HEPN domain-containing protein minibinder: mutations one step at a time

The target is the HEPN domain-containing protein from Alphaproteobacteria, and the sequence used may be one domain of it.

Target sequence: MFFVNQENRANYYKYLARMNYEAALAADDVIGQWPGYNISAPPPVMVLCAQCVELSLKSYLLDKCVPEIVVRKLGHKLQEAWSACMDAGASPETLDVEILKIIEDLLVSGRLRYGDKSELGRTPVFGPLQELCQACLKLCGAPEASDIIG

Starting binder: GPKLPYLEREEIEYYREAARQGFDALEVLYEHKREEFRREGESEEELERFMRRSFGKRFERLLERRRQ

Backbone model:
């Protein structure tokens, strides 16, 4: 009976990860056309992509029977979550760890929420960030948007 | 294929200043990459693949604007 909650949590994370990714695409279609914001991923798009990545990795861990309390203690530590995924069998080549590190540094520092220009210097270009999200969604087996709707 | 994975703060500030002056920041970046690729002997096709992987729809919109 109580085992069902972890499966439901993992499935819910997959749906939320897909939704955050789709929201990121929609937001980028608008904000990515603004002068000065069409060369790097805009901060709100990065927030949505970071959430997609986090939910995807945590869903994968839950599917691998890592206890939810352990998964929740990871917080926003994306590289630690990815290390745990690799310990659980994920192929090291699945994710672009350079982009993962950049997003985590921005997320942990709070710069994504404040848009602080004093960041330590690196902001991903949207294409590579999108590729990271796509790899994470594939890793956890997130449904396609059409499958959610249907 | 190769891609532009990120921009440094100074690069972002440079392109945003171009935008404040009325230029399309992505167009300025594209012209800089075009010159770089030409100096290195790389083809226009290689440049376009690099730009599409890096910028996707944003690059396609730029190309459409340049045709008009």
């Amino acid at each position: 009976m109580f085992f069902v909650n972890q499966e439901n949590r993992a499935n819910y994370y997959k749906y939320l990860a897909r939704m955050n990714y789709e929201a990121a695409l929609a937001a980028d279609d608008v904000i990515g056309q603004w002068p000065g914001y069409n060369i790097s991923a805009p901060p709100p798009v990065m927030v949505l992509c970071a959430q997609c990545v986090e939910l995807s990795l945590k869903s994968y861990l839950l599917d691998k029977c890592v206890p939810e309390i352990v998964v929740r203690k990871l917080g926003h530590k994306l590289q630690e979550a990815w290390s745990a995924c690799m310990d659980a069998g994920a192929s090291p080549e699945t994710l672009d760890v350079e982009i993962l590190k950049i997003i985590e540094d921005l997320l942990v520092s709070g710069r994504l929420r404040y848009g602080d220009k004093s960041e330590l210097g690196r902001t991903p270009v949207f294409g590579p960030l999108q590729e990271l999200c796509q790899a994470c969604l594939k890793l956890c087996g997130a449904p396609e948007a059409s499958d959610i709707i249907g | 294929g190769p891609k532009l994975p990120y921009l440094e703060r100074e690069e972002i500030e440079y392109y945003r200043e171009a935008a404040r002056q009325g230029f399309d920041a992505l167009e300025v970046l594209y012209e800089h990459k075009r010159e770089e690729f030409r100096r290195e002997g790389e083809s226009e096709e290689e440049l376009e693949r690099f730009m599409r992987r890096s910028f996707g729809k944003r690059f396609e919109r730029l190309l459409e604007r340049r045709r008009q």

All the structures here are computed models, and the effects on binding are estimates drawn from them that nobody has yet tested in the lab.

1. For the R9F/S54D variant, affinity for the target relative to the incumbent (here still the starting design) is predicted to fall. Binder residue R9 sits in helix 1, where its backbone hydrogen-bonds with the backbone of target G121 and its side chain rests on that glycine. F9 kept the backbone bond but laid its ring against target S118 and E119. S54, in helix 3, has a backbone bond with target G127; D54 kept it and added contact with V125 and P128. Elsewhere, binder K3 lost its salt bridges to target D96 and E131. A likely reason for the drop is that a greasy ring gains little beside a serine and a charged glutamate, though the two mutations were not separated. The incumbent stayed as it was.

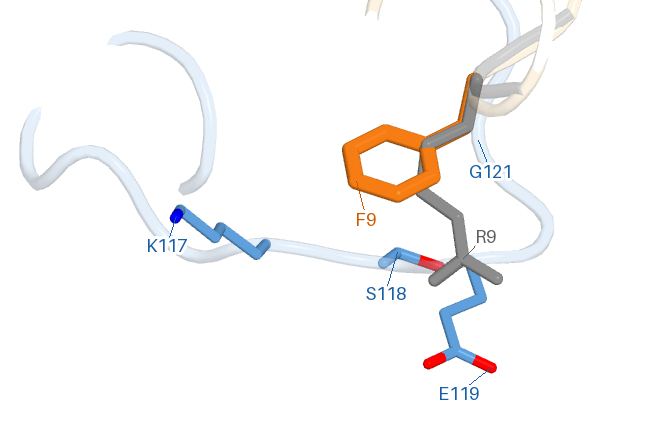
Close-up of R9F, with the old side chain in gray, the new one in orange and target residues K117, S118, E119 and G121 in blue. Here and below, any dashes link polar atoms that lie close in one sampled model; the text goes by what most predictions agree on, which may be fewer bonds.

2. Binding to the target under K3P/E8K/F55D is predicted to be preserved, at about the incumbent's level. In the N-terminal loop, K3 paired with target D96 and E131 and lay against P128; P3 kept only the proline contact. On strand 1, E8 formed a salt bridge with target R122, which K8, carrying the same charge as that arginine, cannot do. In helix 3, F55 was buried against target I39 and V125, while D55 made only faint contact around N38, V125 and F126. One gain was a hydrogen bond from the R58 side chain to the backbone of target G32. On contacts alone this looks like a net loss, so they don't explain the level result. The incumbent was kept.

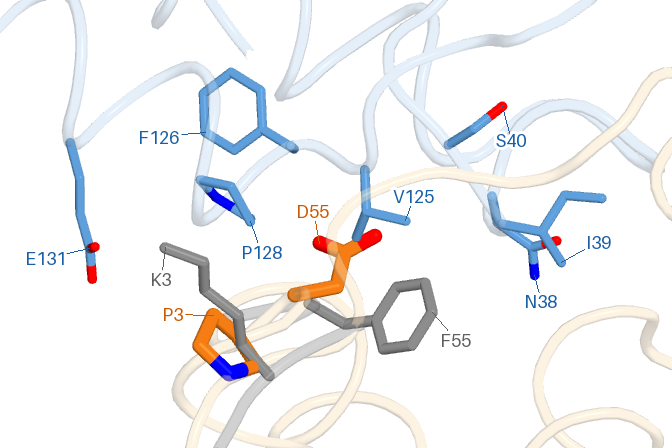
Close-up of K3P and F55D, with target residues N38, I39, S40, V125, F126, P128 and E131.

3. It would seem that Y6Q/L26V leaves predicted affinity for the target much lower. Y6, on strand 1, spreads its ring over target E98, I102 and R122; Q6 held on to I102 alone. L26, in helix 2, sits against target I39, and V26 still did so while also touching N38. Binder E8 lost its salt bridge with R122, and R9 its backbone bond with G121. The probable weak point is position 6, where a flexible polar side chain replaced an aromatic ring, but L26V came along with it and can't be ruled out. The incumbent did not change.

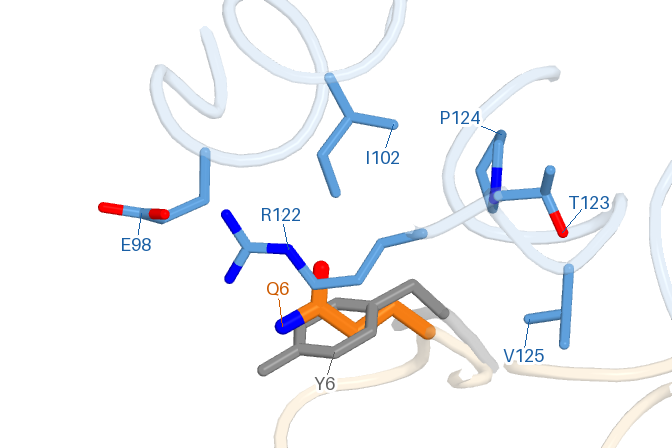
Close-up of Y6Q, with target residues E98, I102, R122, T123, P124 and V125.

4. L4F/P5A/A25W likely makes the binder, relative to the incumbent, a much looser one, going by the models. L4 and P5 are neighbors in the N-terminal loop, and both meet target V125: L4 through its side chain, P5 through a backbone hydrogen bond. F4 found no stable contact with the target, and A5 only grazed V125. In helix 2, A25 had slight contact with target N38 and I39; W25 gained a hydrogen bond to N38 and a fuller contact with both. K3 also lost its hold on D96 and P128. The larger ring at position 4 probably did not fit where leucine had, though the three mutations can't be told apart. The incumbent carried on unchanged.

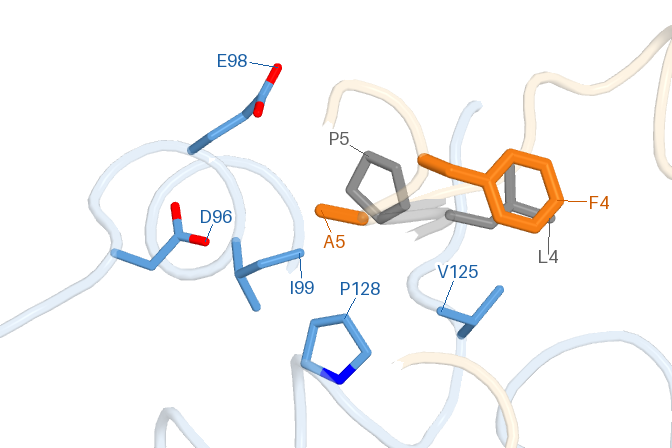
Close-up of L4F and P5A, with target residues D96, E98, I99, V125 and P128.

5. K3Q/A19I/K57R, when placed in the incumbent, leaves predicted binding to the target about where it was. Q3 gave up both of K3's salt bridges but kept contact with target P128 and formed a hydrogen bond to E131. A19, in helix 1, touches target P35, and I19 did the same. K57, in helix 4, pairs with target D29, and R57 kept that salt bridge. On the debit side, R16 lost its hydrogen bond to the backbone of target G36. The even result may reflect how conservative the swaps were, since each new side chain kept at least part of the old one's role. The incumbent stayed in place.

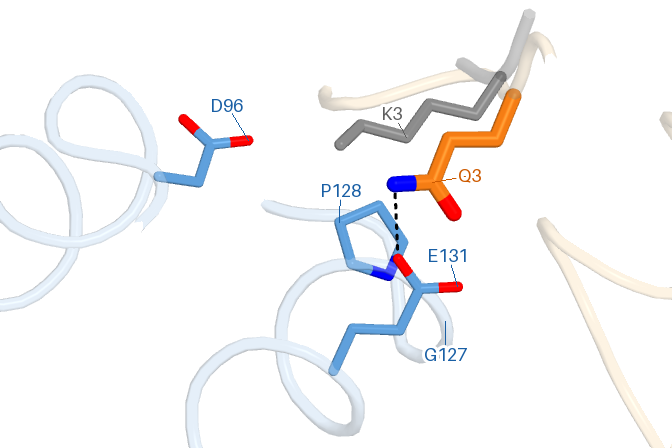
Close-up of K3Q, with target residues D96, G127, P128 and E131.

6. For the F55L/R61L variant, affinity for the target relative to the incumbent is predicted to stay about level. L55 touched the same two target residues as F55 had, I39 and V125. R61, in helix 4, formed a salt bridge with target D29 and lay against Q33; L61 lost the bridge and only brushed Q33. L26 also lost its contact with I39. Leucine is still hydrophobic, which probably explains why it could stand in for phenylalanine between an isoleucine and a valine. The incumbent was not replaced.

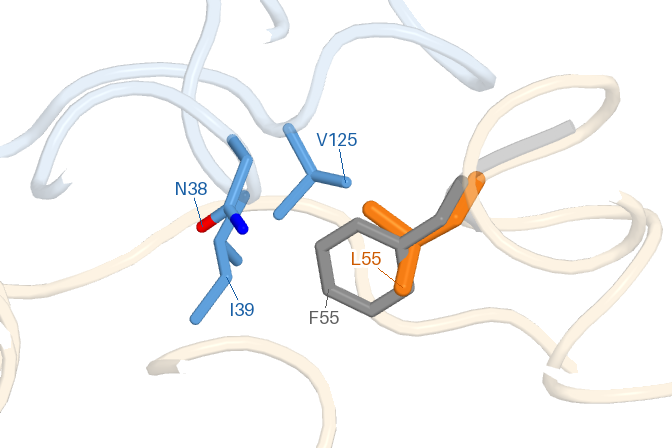
Close-up of F55L, with target residues N38, I39 and V125.

7. Binding to the target under Y6V/L26W is predicted to be badly impaired. This tests position 6 again, beside target E98, I102 and R122, and position 26, beside I39. The model could not place either new side chain with confidence, so there are no new contacts to compare with the old ones. Valine is much smaller than tyrosine and has no ring, which may be why it could not cover the same patch. L26W shares the blame, as the two were tried together. The incumbent held.

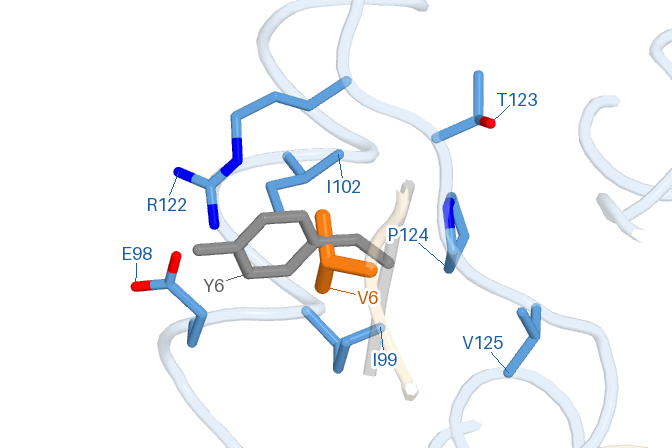
Close-up of Y6V, with target residues E98, I99, I102, R122, T123, P124 and V125.

8. It would seem that R9Y/L29V leaves predicted affinity for the target lower. Y9 behaved much as F9 had in step 1: its backbone bond with target G121 survived, and its ring settled on S118 and E119. L29, in helix 2, rests on target I39, and V29 still reached it. K3 again lost its salt bridges with D96 and E131. Two different aromatics at position 9 have now come out worse, each with a different partner, which suggests that a ring is poorly suited to this polar stretch. The incumbent remained.

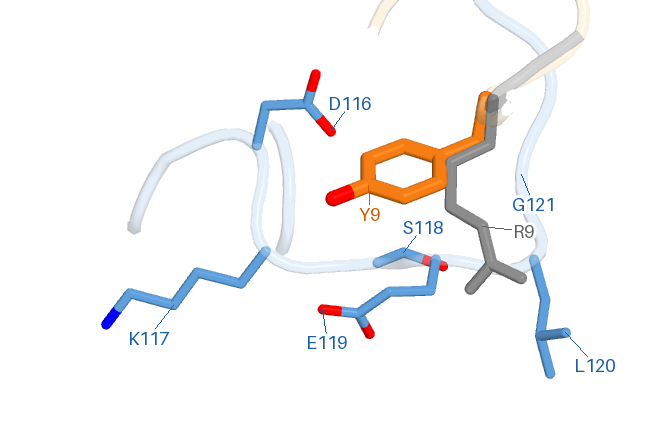
Close-up of R9Y, with target residues D116, K117, S118, E119, L120 and G121.

9. A25G/F55I/R61Q likely makes the binder, relative to the incumbent, a much looser one by prediction. I55 made only a weak contact with target I39 and lost V125, which both F55 and L55 had reached. Q61 lost the salt bridge with target D29 and scarcely met Q33. G25 kept a trace of contact with I39. K3 lost P128 and its salt bridge with E131. The losses point the right way but don't settle the matter, because F55D in step 2 and R61L in step 6 gave up similar contacts without a predicted penalty. The incumbent stayed.

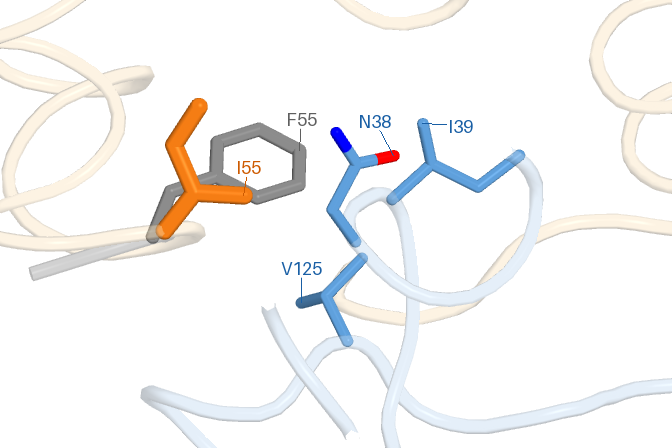
Close-up of F55I, with target residues N38, I39 and V125.

10. Y6D/E8D, when placed in the incumbent, shifts predicted binding to the target strongly in the unfavorable direction. D6 kept contact with target I102 and R122, and added a salt bridge with R122 and a hydrogen bond from its own backbone to that residue. D8 kept E8's salt bridge with R122, and binder E11 gained one too. K3, however, lost all its contacts with the target. Extra charge pairing at R122 apparently did not make up for the missing aromatic ring, although E8D was changed at the same time. The incumbent was retained.

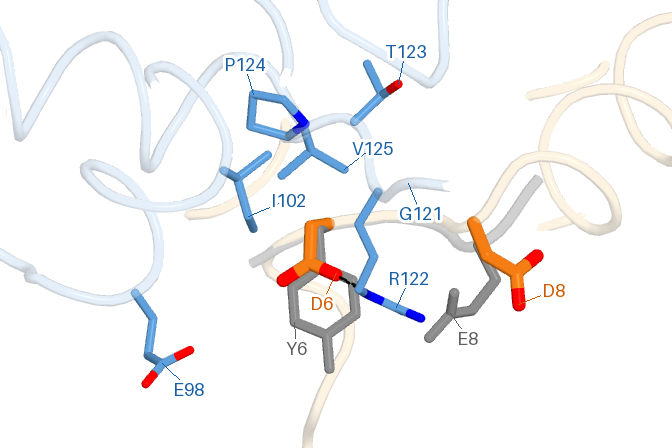
Close-up of Y6D and E8D, with target residues E98, I102, G121, R122, T123, P124 and V125.

11. For the K3V/A25V variant, affinity for the target relative to the incumbent is predicted to rise. V3 gave up K3's salt bridges with target D96 and E131 but stayed against P128. V25, like A25, made only light contact with N38 and I39. Two hydrogen bonds also went: R9's backbone bond with G121 and D24's bond to N38. A small hydrophobic side chain is a natural match for a proline, which may be part of the gain, but A25V is not ruled out. This became the incumbent, now carrying V3 and V25.

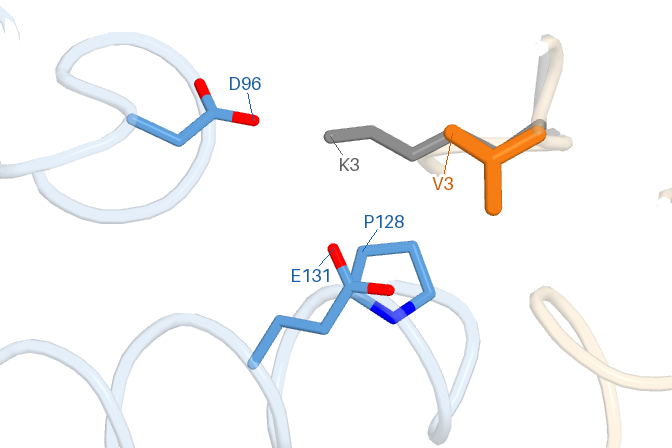
Close-up of K3V, with target residues D96, P128 and E131.

12. Binding to the target under P5K/R9Q/V25A is predicted to be improved. K5 kept P5's backbone bond with target V125 and added salt bridges to D96 and E98, along with contact with I99. R9 had been lying on target L120 and G121; Q9 stayed on G121 and formed a side-chain hydrogen bond to its backbone. V25A restored the original alanine, with the same light contacts. D24 also regained its hydrogen bond to N38. The plainest likely reason is charge, as a lysine now faces two acidic residues, but the other mutations may have contributed. The new incumbent carried V3, K5 and Q9, with A25 restored.

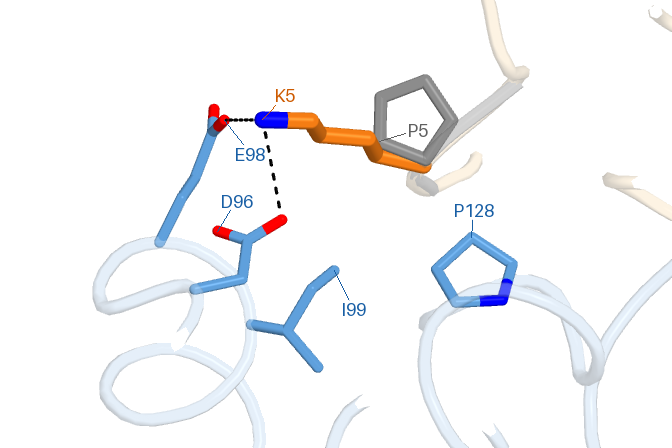
Close-up of P5K, with target residues D96, E98, I99 and P128.

13. It would seem that E8T/R58S leaves predicted affinity for the target higher. T8 lost the salt bridge with target R122 and only skimmed G121. R58, in helix 4, had a salt bridge with target D28 and side-chain hydrogen bonds to the backbone of Y37, N38 and S40; S58 kept no more than slight contact with G32 and N38. In return, Q9 regained a backbone bond with G121 and L26 touched N38. The contacts don't explain this gain, since more were lost than won. The variant became the incumbent, adding T8 and S58.

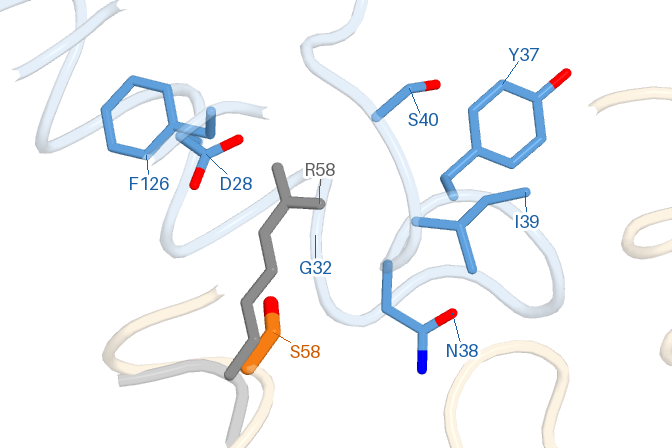
Close-up of R58S, with target residues D28, G32, Y37, N38, I39, S40 and F126.

14. Q9R/I12V/L26K likely makes the binder, relative to the incumbent, a looser one, according to the models. R9 kept the backbone bond with target G121. In helix 1, I12 had been set against target I39 and T123; V12 lost I39 and only lightly met S40 and T123. L26 had a backbone hydrogen bond to N38 and lay on N38 and I39; K26 bonded to the backbone of N38 through its side chain instead and kept I39. D24 lost its bond to N38. The shorter valine probably cost some hydrophobic contact, though the step doesn't isolate it. The incumbent was unchanged.

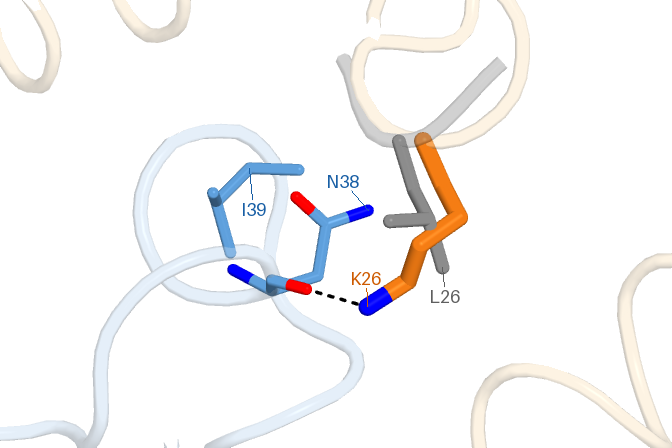
Close-up of L26K, with target residues N38 and I39.

15. D24E/L26F, when placed in the incumbent, unfavorably shifts predicted binding to the target. D24, in the loop before helix 2, hydrogen-bonds to target N38, and E24 did as well. F26 still lay against N38 and I39 but lost L26's backbone bond to N38. S58 gained a side-chain hydrogen bond to the backbone of N38, and K57 gained contact with D29. The lost backbone bond may account for the drop, but either mutation could be responsible. The incumbent stood.

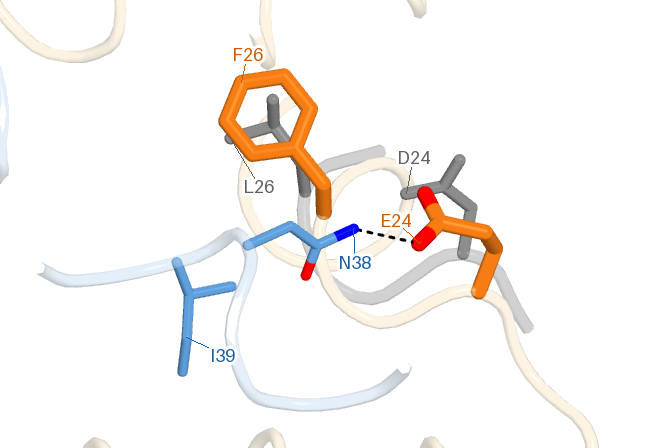
Close-up of D24E and L26F, with target residues N38 and I39.

16. For the Y6M/F55M variant, affinity for the target relative to the incumbent is predicted to fall sharply. M6 touched target I102 and R122, as Y6 did, and E98 besides. M55 kept both of F55's contacts, I39 and V125. K5, L7 and I12 each gained a contact, and only L26's contact with N38 was lost. The contact pattern therefore doesn't explain the size of the fall. What both positions did lose was an aromatic ring. The incumbent was not displaced.

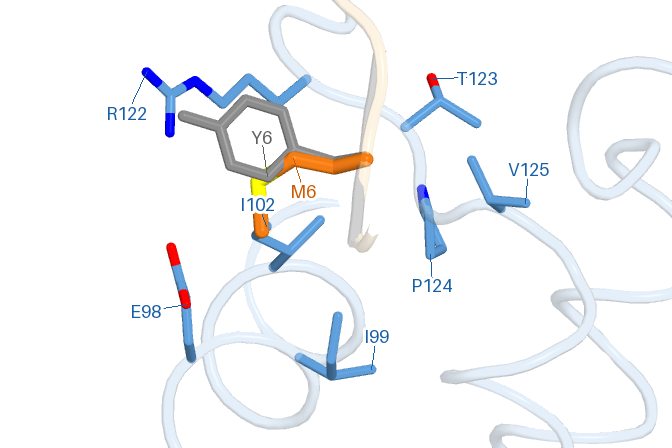
Close-up of Y6M, with target residues E98, I99, I102, R122, T123, P124 and V125.

The best design overall is therefore the one from step 13, which differs from the start by K3V, P5K, E8T, R9Q and R58S. It is predicted to bind far more tightly than the starting design.

Final binder: GPVLKYLTQEEIEYYREAARQGFDALEVLYEHKREEFRREGESEEELERFMRRSFGKSFERLLERRRQ

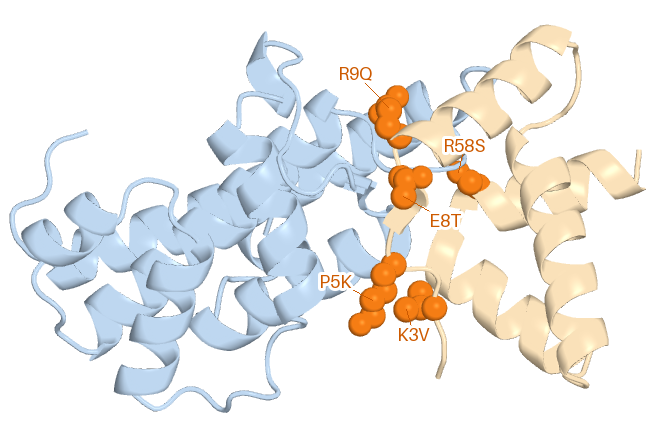
The whole final complex, with the target in pale blue, the binder in pale orange and the side chains that differ from the start as orange spheres.

What this target wants from a binder, as far as the predictions go, is first of all a tyrosine at position 6, beside target E98, I102 and R122. Glutamine, valine, aspartate and methionine there all came with large predicted losses, though never as single mutations. Around target I39, the predictions favor hydrophobic side chains: I12, L26, L29 and F55. All four replacements tried at position 26 sat in losing variants, again always in company. Position 55 is less clear-cut: leucine held level, and so did aspartate in its combination, while isoleucine and methionine were in variants that fell far.

In the N-terminal loop, the models favor a small hydrophobic residue at position 3, against target P128, leucine at position 4, near V125, and lysine at position 5, facing the acidic D96 and E98. At position 9, by target G121, polar glutamine looks better than an aromatic ring.

Not every salt bridge seems worth keeping. Those from E8 to target R122 and from R58 to D28 were both given up in a step that was predicted to improve binding. The predictions therefore favor placing charge where it meets opposite charge without giving up the tyrosine or the hydrophobic contacts, and they advise against judging a mutation by its number of contacts alone.